The target is a YCII-related domain-containing protein from Helicobacter.

Target sequence: MANLFIIEVNYTASLEVIDSIVGEHRAYLAKGYEQGFLLASGPRNPKTGGIIIGRFPSLESVQEFTKNDPYNLKNAATYNIIEFSPVLHNEAINGFCGK

Starting minibinder sequence: MTEEEKKKLKRAEKDIDTYMEMINEVEDPKQAYGMFKWAAILTFGVARRKGFTEEMMKKVEKKLEKKEKEVLARFPPEEAEKLKNN

Structure prediction before any mutation:
Amino acid sequence: MANLFIIEVNYTASLEVIDSIVGEHRAYLAKGYEQGFLLASGPRNPKTGGIIIGRFPSLESVQEFTKNDPYNLKNAATYNIIEFSPVLHNEAINGFCGK
Amino acid sequence: MTEEEKKKLKRAEKDIDTYMEMINEVEDPKQAYGMFKWAAILTFGVARRKGFTEEMMKKVEKKLEKKEKEVLARFPPEEAEKLKNN
């Protein structure tokens, strides 16, 4: 059973630079949604970065996923990754959490 | 292989099995095969960054080839053929 991961995207570039990359970033994430790995993502509040939530078999697989993010490829963000076991979750995401 | 290499390979093989647990729950053929293709990309990426030897990479590749066939075998042959060609 795969755990869930919270990926904190921390911008290290100006918002102007982030805006120039966001289209490519969202296209990359769209593939992750299409392929069933991602649950949700969006900008943080305060808007110092974003959050991506997904399922992966290990921390190393998440790290590989983030290394291919256009923000990372262009050195515009760093990442903090939090793994957790979704022992309690809303039934709307049972299929995503493996119930 | 060394003991360290054996441990790294076992971890990669376990990750493949975990990917397959996710994929096997997906009924839609296009989504299941898409998940597999992404899992393979991520698996090879991790292996390369961890410095897998050619021998270790071949073992990972062989396991992924076997799992690909298992994914495609879940679906009617005509549908499986379409997936492989796209």

All structures and outcomes described here were computed, and none was measured experimentally.

## Design 1: Ala39Gly/Val46Leu

Ala39Gly/Val46Leu weakened the modelled interaction relative to the starting sequence, which remained the working design. In the binder's second helix, Ala39 had grazed target Phe37, and Val46 had rested against target Glu60 and Glu64. The mutant could not be placed reliably on the target. Glycine may have loosened the helix, or leucine may have crowded the site.

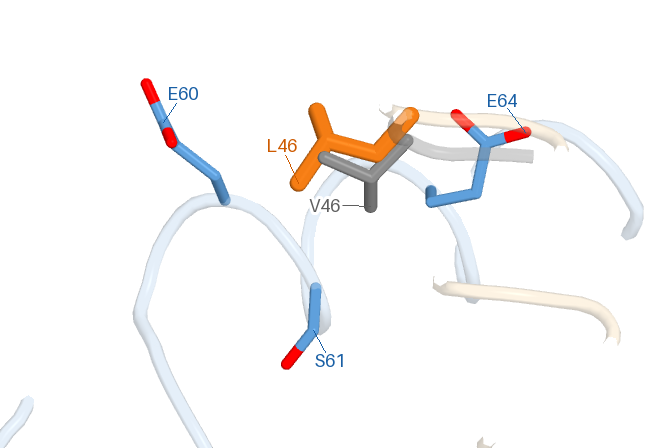
Val46Leu beside target Glu60, Ser61 and Glu64, with the old side chain gray, the new one orange and target residues blue. The close-ups each come from a single predicted structure, whose polar contacts are dashed; the text follows the consensus of the predictions, so the two can differ.

## Design 2: Asp15Tyr

Asp15Tyr was predicted to impair binding. Asp15, in the binder's first helix, had touched target Pro57 and hydrogen-bonded to target Ser58, despite the nearby negative charge of target Glu60. The mutant's position was uncertain, but a bulky ring probably could not reproduce that short polar link.

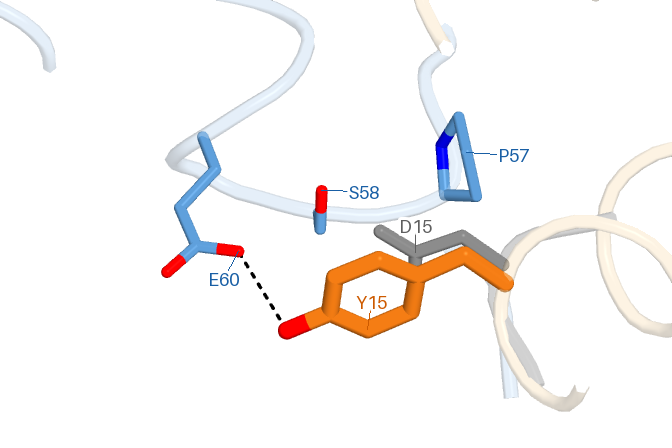
Asp15Tyr with target Pro57, Ser58 and Glu60.

## Design 3: Val46Ile/Arg49Leu

With Val46Ile/Arg49Leu, the modelled interaction became much weaker. Binder Arg49 had lain against target Lys67 and formed a salt bridge with target Glu64, which binder Val46 also touched. No dependable complex emerged. Leucine cannot form that bridge, a plausible cost, although the isoleucine may also have contributed.

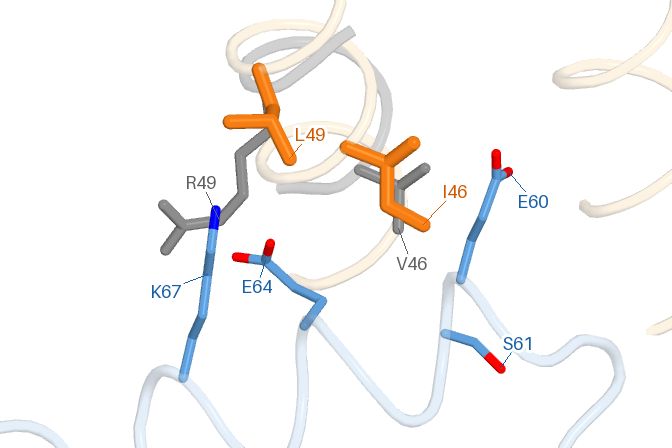
Val46Ile/Arg49Leu near target Glu60, Ser61, Glu64 and Lys67.

## Design 4: Glu21Lys

Glu21Lys left predicted binding essentially unchanged and was not kept. Glu21, in the binder's first helix, had hydrogen-bonded to the backbone of target Met1, whereas lysine found no lasting partner. That bond to the chain terminus apparently contributed little.

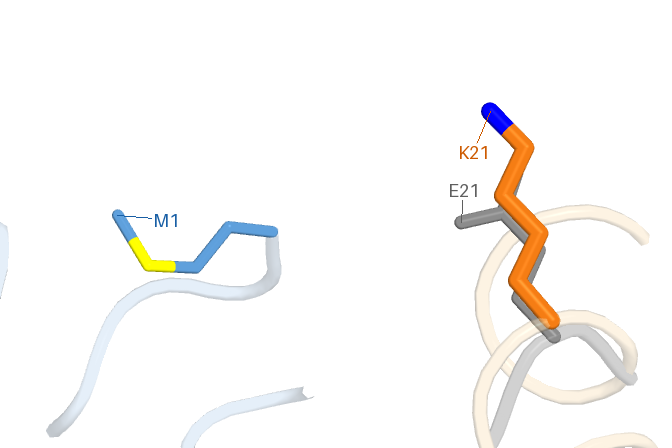
Glu21Lys beside target Met1.

## Design 5: Gly34Thr/Gly45Lys

The pair Gly34Thr/Gly45Lys gave a weaker modelled interaction. These glycines in the binder's second helix had only brushed target Gln35 and Glu64, respectively, and the mutant had no well-defined placement. Lysine might seem a natural partner for glutamate, but either added side chain could have obstructed a close approach.

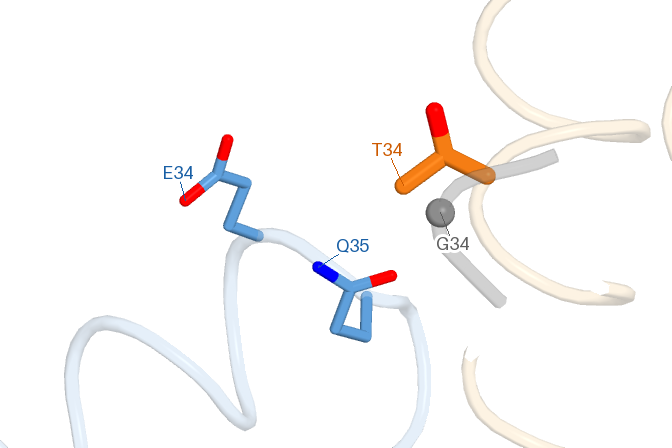
Gly34Thr near target Glu34 and Gln35.

## Design 6: Met22Val

Predicted binding was impaired by Met22Val. From the binder's first helix, Met22 had reached target Ala2, Arg55, Phe56 and Pro57. The model could not settle on an arrangement for the mutant, and short, branched valine probably lacked the reach to cover this patch.

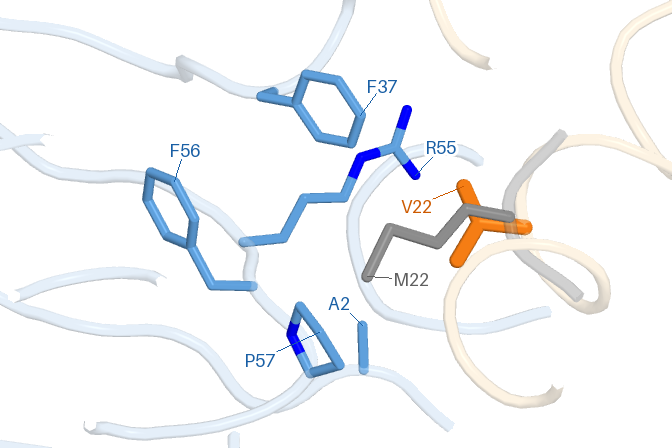
Met22Val with target Ala2, Phe37, Arg55, Phe56 and Pro57.

## Design 7: Asp15Leu

Asp15Leu made the modelled interaction much weaker, leaving the binder's position in doubt. Leucine could in principle cover target Pro57 and avoid repulsion from target Glu60, but it cannot hydrogen-bond to target Ser58. Together with the tyrosine result, this suggested that aspartate's compact polar group mattered more than its unfavorable charge.

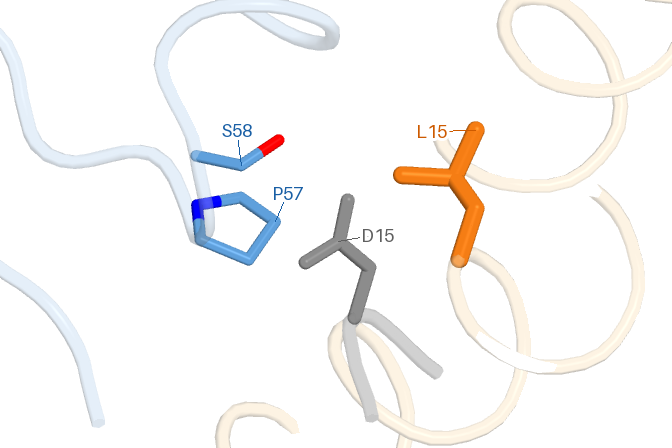
Asp15Leu beside target Pro57 and Ser58.

## Design 8: Met35Leu

Met35Leu was expected to impair binding. Met35, in the binder's second helix, had lain against target Gln35 and hydrogen-bonded to it through its own backbone. The mutant yielded no trustworthy structure of the complex. Leucine is also hydrophobic and has the same backbone, so the cause may have been its branched shape.

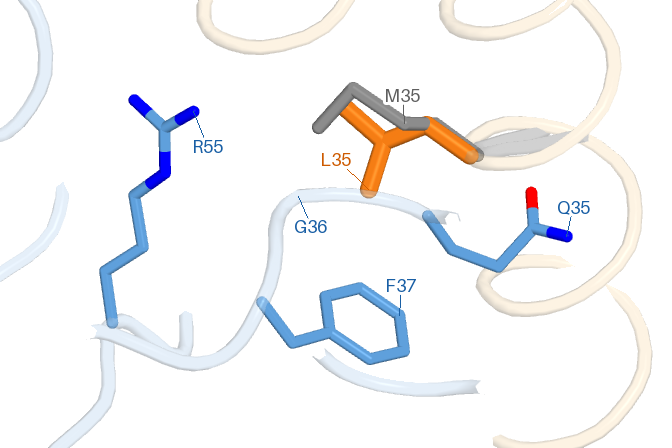
Met35Leu among target Gln35, Gly36, Phe37 and Arg55.

## Design 9: Thr18Val/Ile41Phe

Thr18Val/Ile41Phe strengthened the modelled interaction and became the working design. In the binder's first helix, Thr18 had touched target Ala2 and Pro57, and valine kept the proline contact. In the second, Ile41 had lacked a consistent partner, while phenylalanine reached target Asn68. A less polar neighbor for the proline and a ring extending the interface could both have helped, but neither was tested alone.

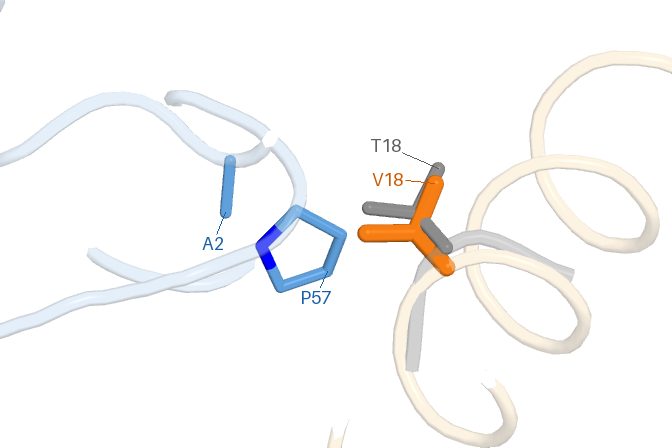
Thr18Val with target Ala2 and Pro57.

## Design 10: Met22Val/Leu42Ile

Added to the new working design, Met22Val/Leu42Ile was predicted to impair binding severely. Binder Met22 had covered target Ala2, Arg55 and Phe56, while Leu42, in the second helix, had nestled against target Phe56, Glu64 and Phe65. The mutant could not be positioned with confidence. Met22Val had already been unfavorable alone, and isoleucine's branch near the backbone may have added a poor fit.

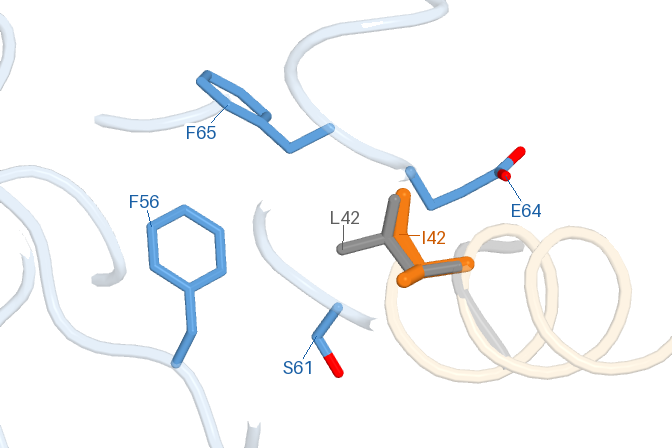
Leu42Ile facing target Phe56, Ser61, Glu64 and Phe65.

## Design 11: Leu42Glu/Arg49Lys

The modelled interaction weakened sharply with Leu42Glu/Arg49Lys, and no reliable arrangement was found. Glutamate put a negative charge where binder Leu42 had met the target's Phe56 and Phe65 rings and acidic Glu64, a likely mismatch. Lysine preserved the charge of binder Arg49, though perhaps not the geometry of its bridge to target Glu64.

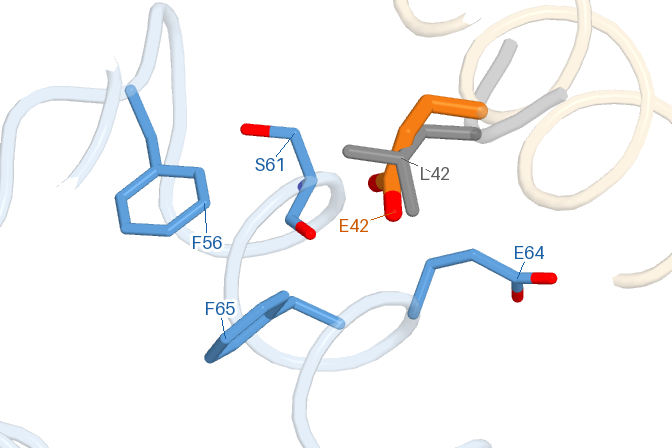
Leu42Glu with target Phe56, Ser61, Glu64 and Phe65.

## Design 12: Leu42Met

Leu42Met made no appreciable difference to predicted binding, so leucine stayed. Methionine retained the contacts with target Glu64 and Phe65 but lost target Phe56, and binder Phe41 no longer met target Asn68. A flexible hydrophobic side chain was apparently an adequate substitute here.

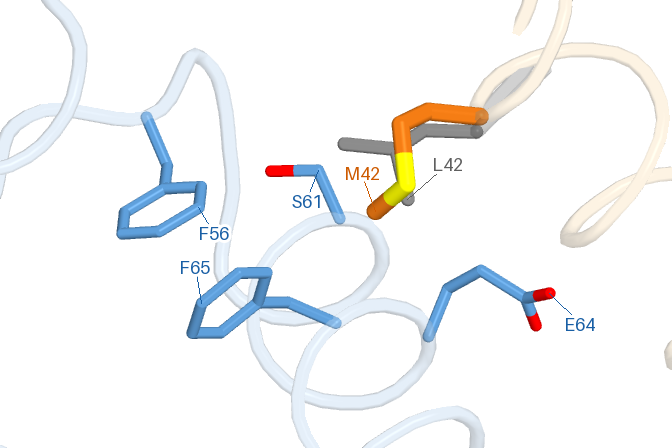
Leu42Met near target Phe56, Ser61, Glu64 and Phe65.

## Design 13: Met35Asn

Under Met35Asn, the modelled interaction grew weaker. Asparagine kept methionine's contacts with target Gln35 and added a hydrogen bond to the backbone of target Glu34, while binder Trp38 gained one to target Gln35. However, position 35 lost target Phe37, Trp38 lost target Phe65, and binder Leu42 lost target Phe56 and Phe65. The new hydrogen bonds seemingly could not repay the lost packing. Like leucine, asparagine lacks methionine's long, unbranched shape.

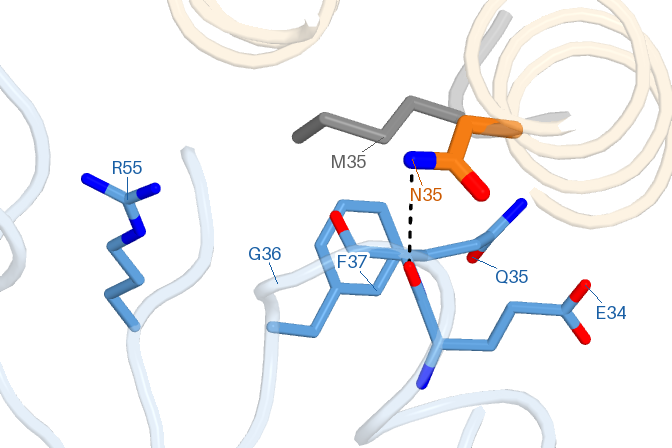
Met35Asn with target Glu34, Gln35, Gly36, Phe37 and Arg55.

## Design 14: Trp38Met

Trp38Met was predicted to improve binding and was carried forward. Trp38, in the binder's second helix, had spanned target Tyr28, Lys31, Gln35, Phe37 and Phe65, of which methionine kept only Gln35 and Phe37. Binder Gln31 now met target Gln35, and binder Met35 met target Gly36 but gave up its backbone hydrogen bond. Binder Met22 lost target Phe56. The smaller, flexible side chain may have let the helix settle better, though the contacts alone did not explain the gain.

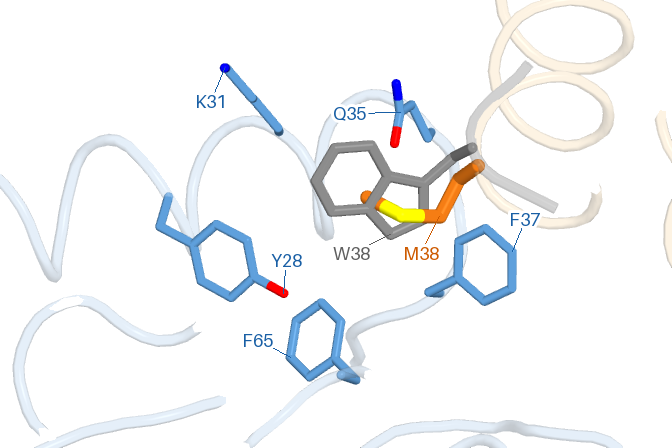
Trp38Met among target Tyr28, Lys31, Gln35, Phe37 and Phe65.

## Design 15: Tyr19Ala

Predicted binding stayed about level with Tyr19Ala, which was not retained. Tyr19, in the binder's first helix, had touched target Phe37 and Pro57, and alanine reached only the proline. Binder Met22 gained target Phe56 and Pro57, and binder Leu42 gained target Ser61. Meanwhile, binder Asp15, Val18 and Glu21 lost their links to target Pro57, Ala2 and Met1, respectively. Repacking may have compensated for the missing ring.

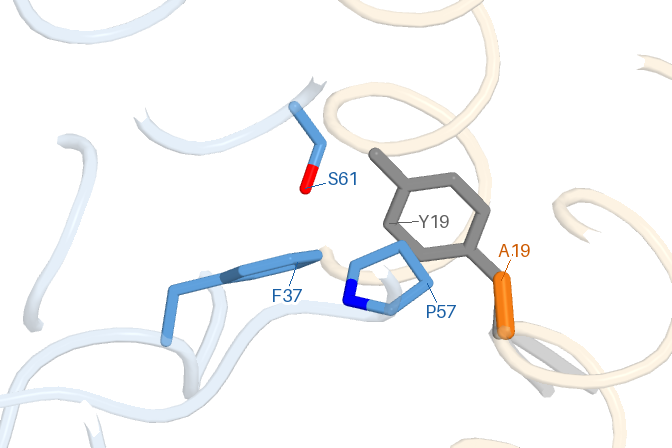
Tyr19Ala with target Phe37, Pro57 and Ser61.

## Design 16: Lys67Met

The binder mutation Lys67Met made the modelled interaction stronger and joined the working design. Neither residue at this third-helix position made sustained contact with the target, but binder Met38 now reached target Phe65. The effect was presumably indirect, perhaps through altered packing among the binder's helices.

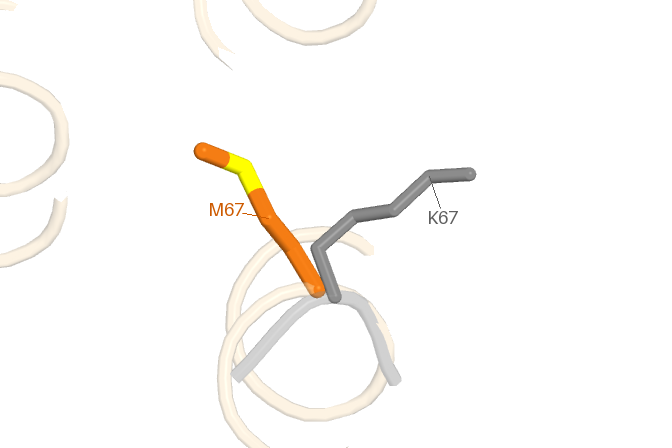
Binder mutation Lys67Met, with no target residue close enough to be drawn.

## Design 17: Gln31Tyr/Phe41Leu

Gln31Tyr/Phe41Leu greatly impaired predicted binding and was discarded. In the binder's second helix, Gln31 had touched target Gln35 and Gly36, whereas tyrosine touched target Glu34 and Gly36. Leucine at position 41, like the original isoleucine, made no stable contact with target Asn68, and binder Met35 lost target Phe37. This was consistent with a useful role for Phe41, but the tyrosine could equally have disturbed the fit.

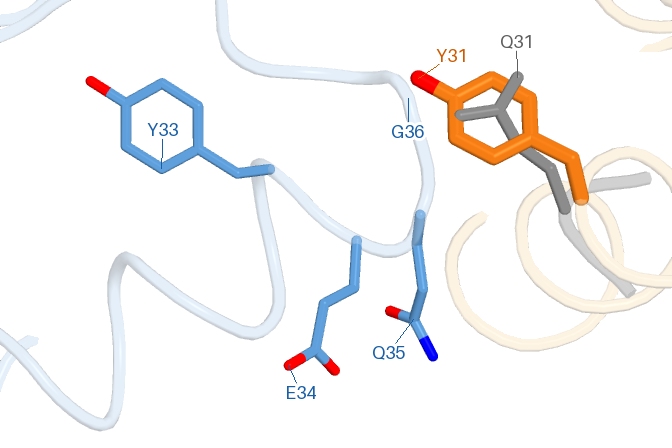
Gln31Tyr beside target Tyr33, Glu34, Gln35 and Gly36.

## What the target wants from a binder

Design 16 was the best overall, carrying Thr18Val/Trp38Met/Ile41Phe/Lys67Met. Its modelled interaction was much stronger than at the start, and its interface was predicted with confidence.

Final sequence: MTEEEKKKLKRAEKDIDVYMEMINEVEDPKQAYGMFKMAAFLTFGVARRKGFTEEMMKKVEKKLEKMEKEVLARFPPEEAEKLKNN

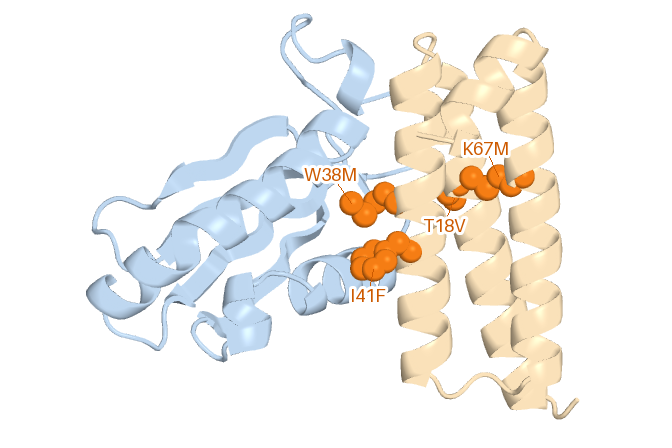
The final complex, with the target pale blue, the binder pale orange and the side chains that differ from the start as orange spheres.

The predictions favored hydrophobic coverage of target Phe37, Phe56, Pro57 and Phe65, mostly by flexible side chains. On the binder, this meant methionine at 22 and 35, methionine over tryptophan at 38, and leucine or methionine at 42. Valine at 18 and phenylalanine at 41 were favored as a pair, and methionine at 67 helped from outside the interface.

Around this core, the predictions favored keeping binder Asp15 for its hydrogen bond to target Ser58, and Val46 and Arg49 against target Glu64. Binder Lys50 formed a salt bridge with target Glu60 but was never varied. Binder Tyr19 and Glu21 tolerated the replacements tried.

The models argued against larger, more hydrophobic residues at binder position 15, shortening Met22, and replacing Met35 with leucine or asparagine. Evidence from paired mutations also cautioned, less conclusively, against a negative charge at 42, replacing Arg49, and enlarging Gly34, Gly45 or Val46.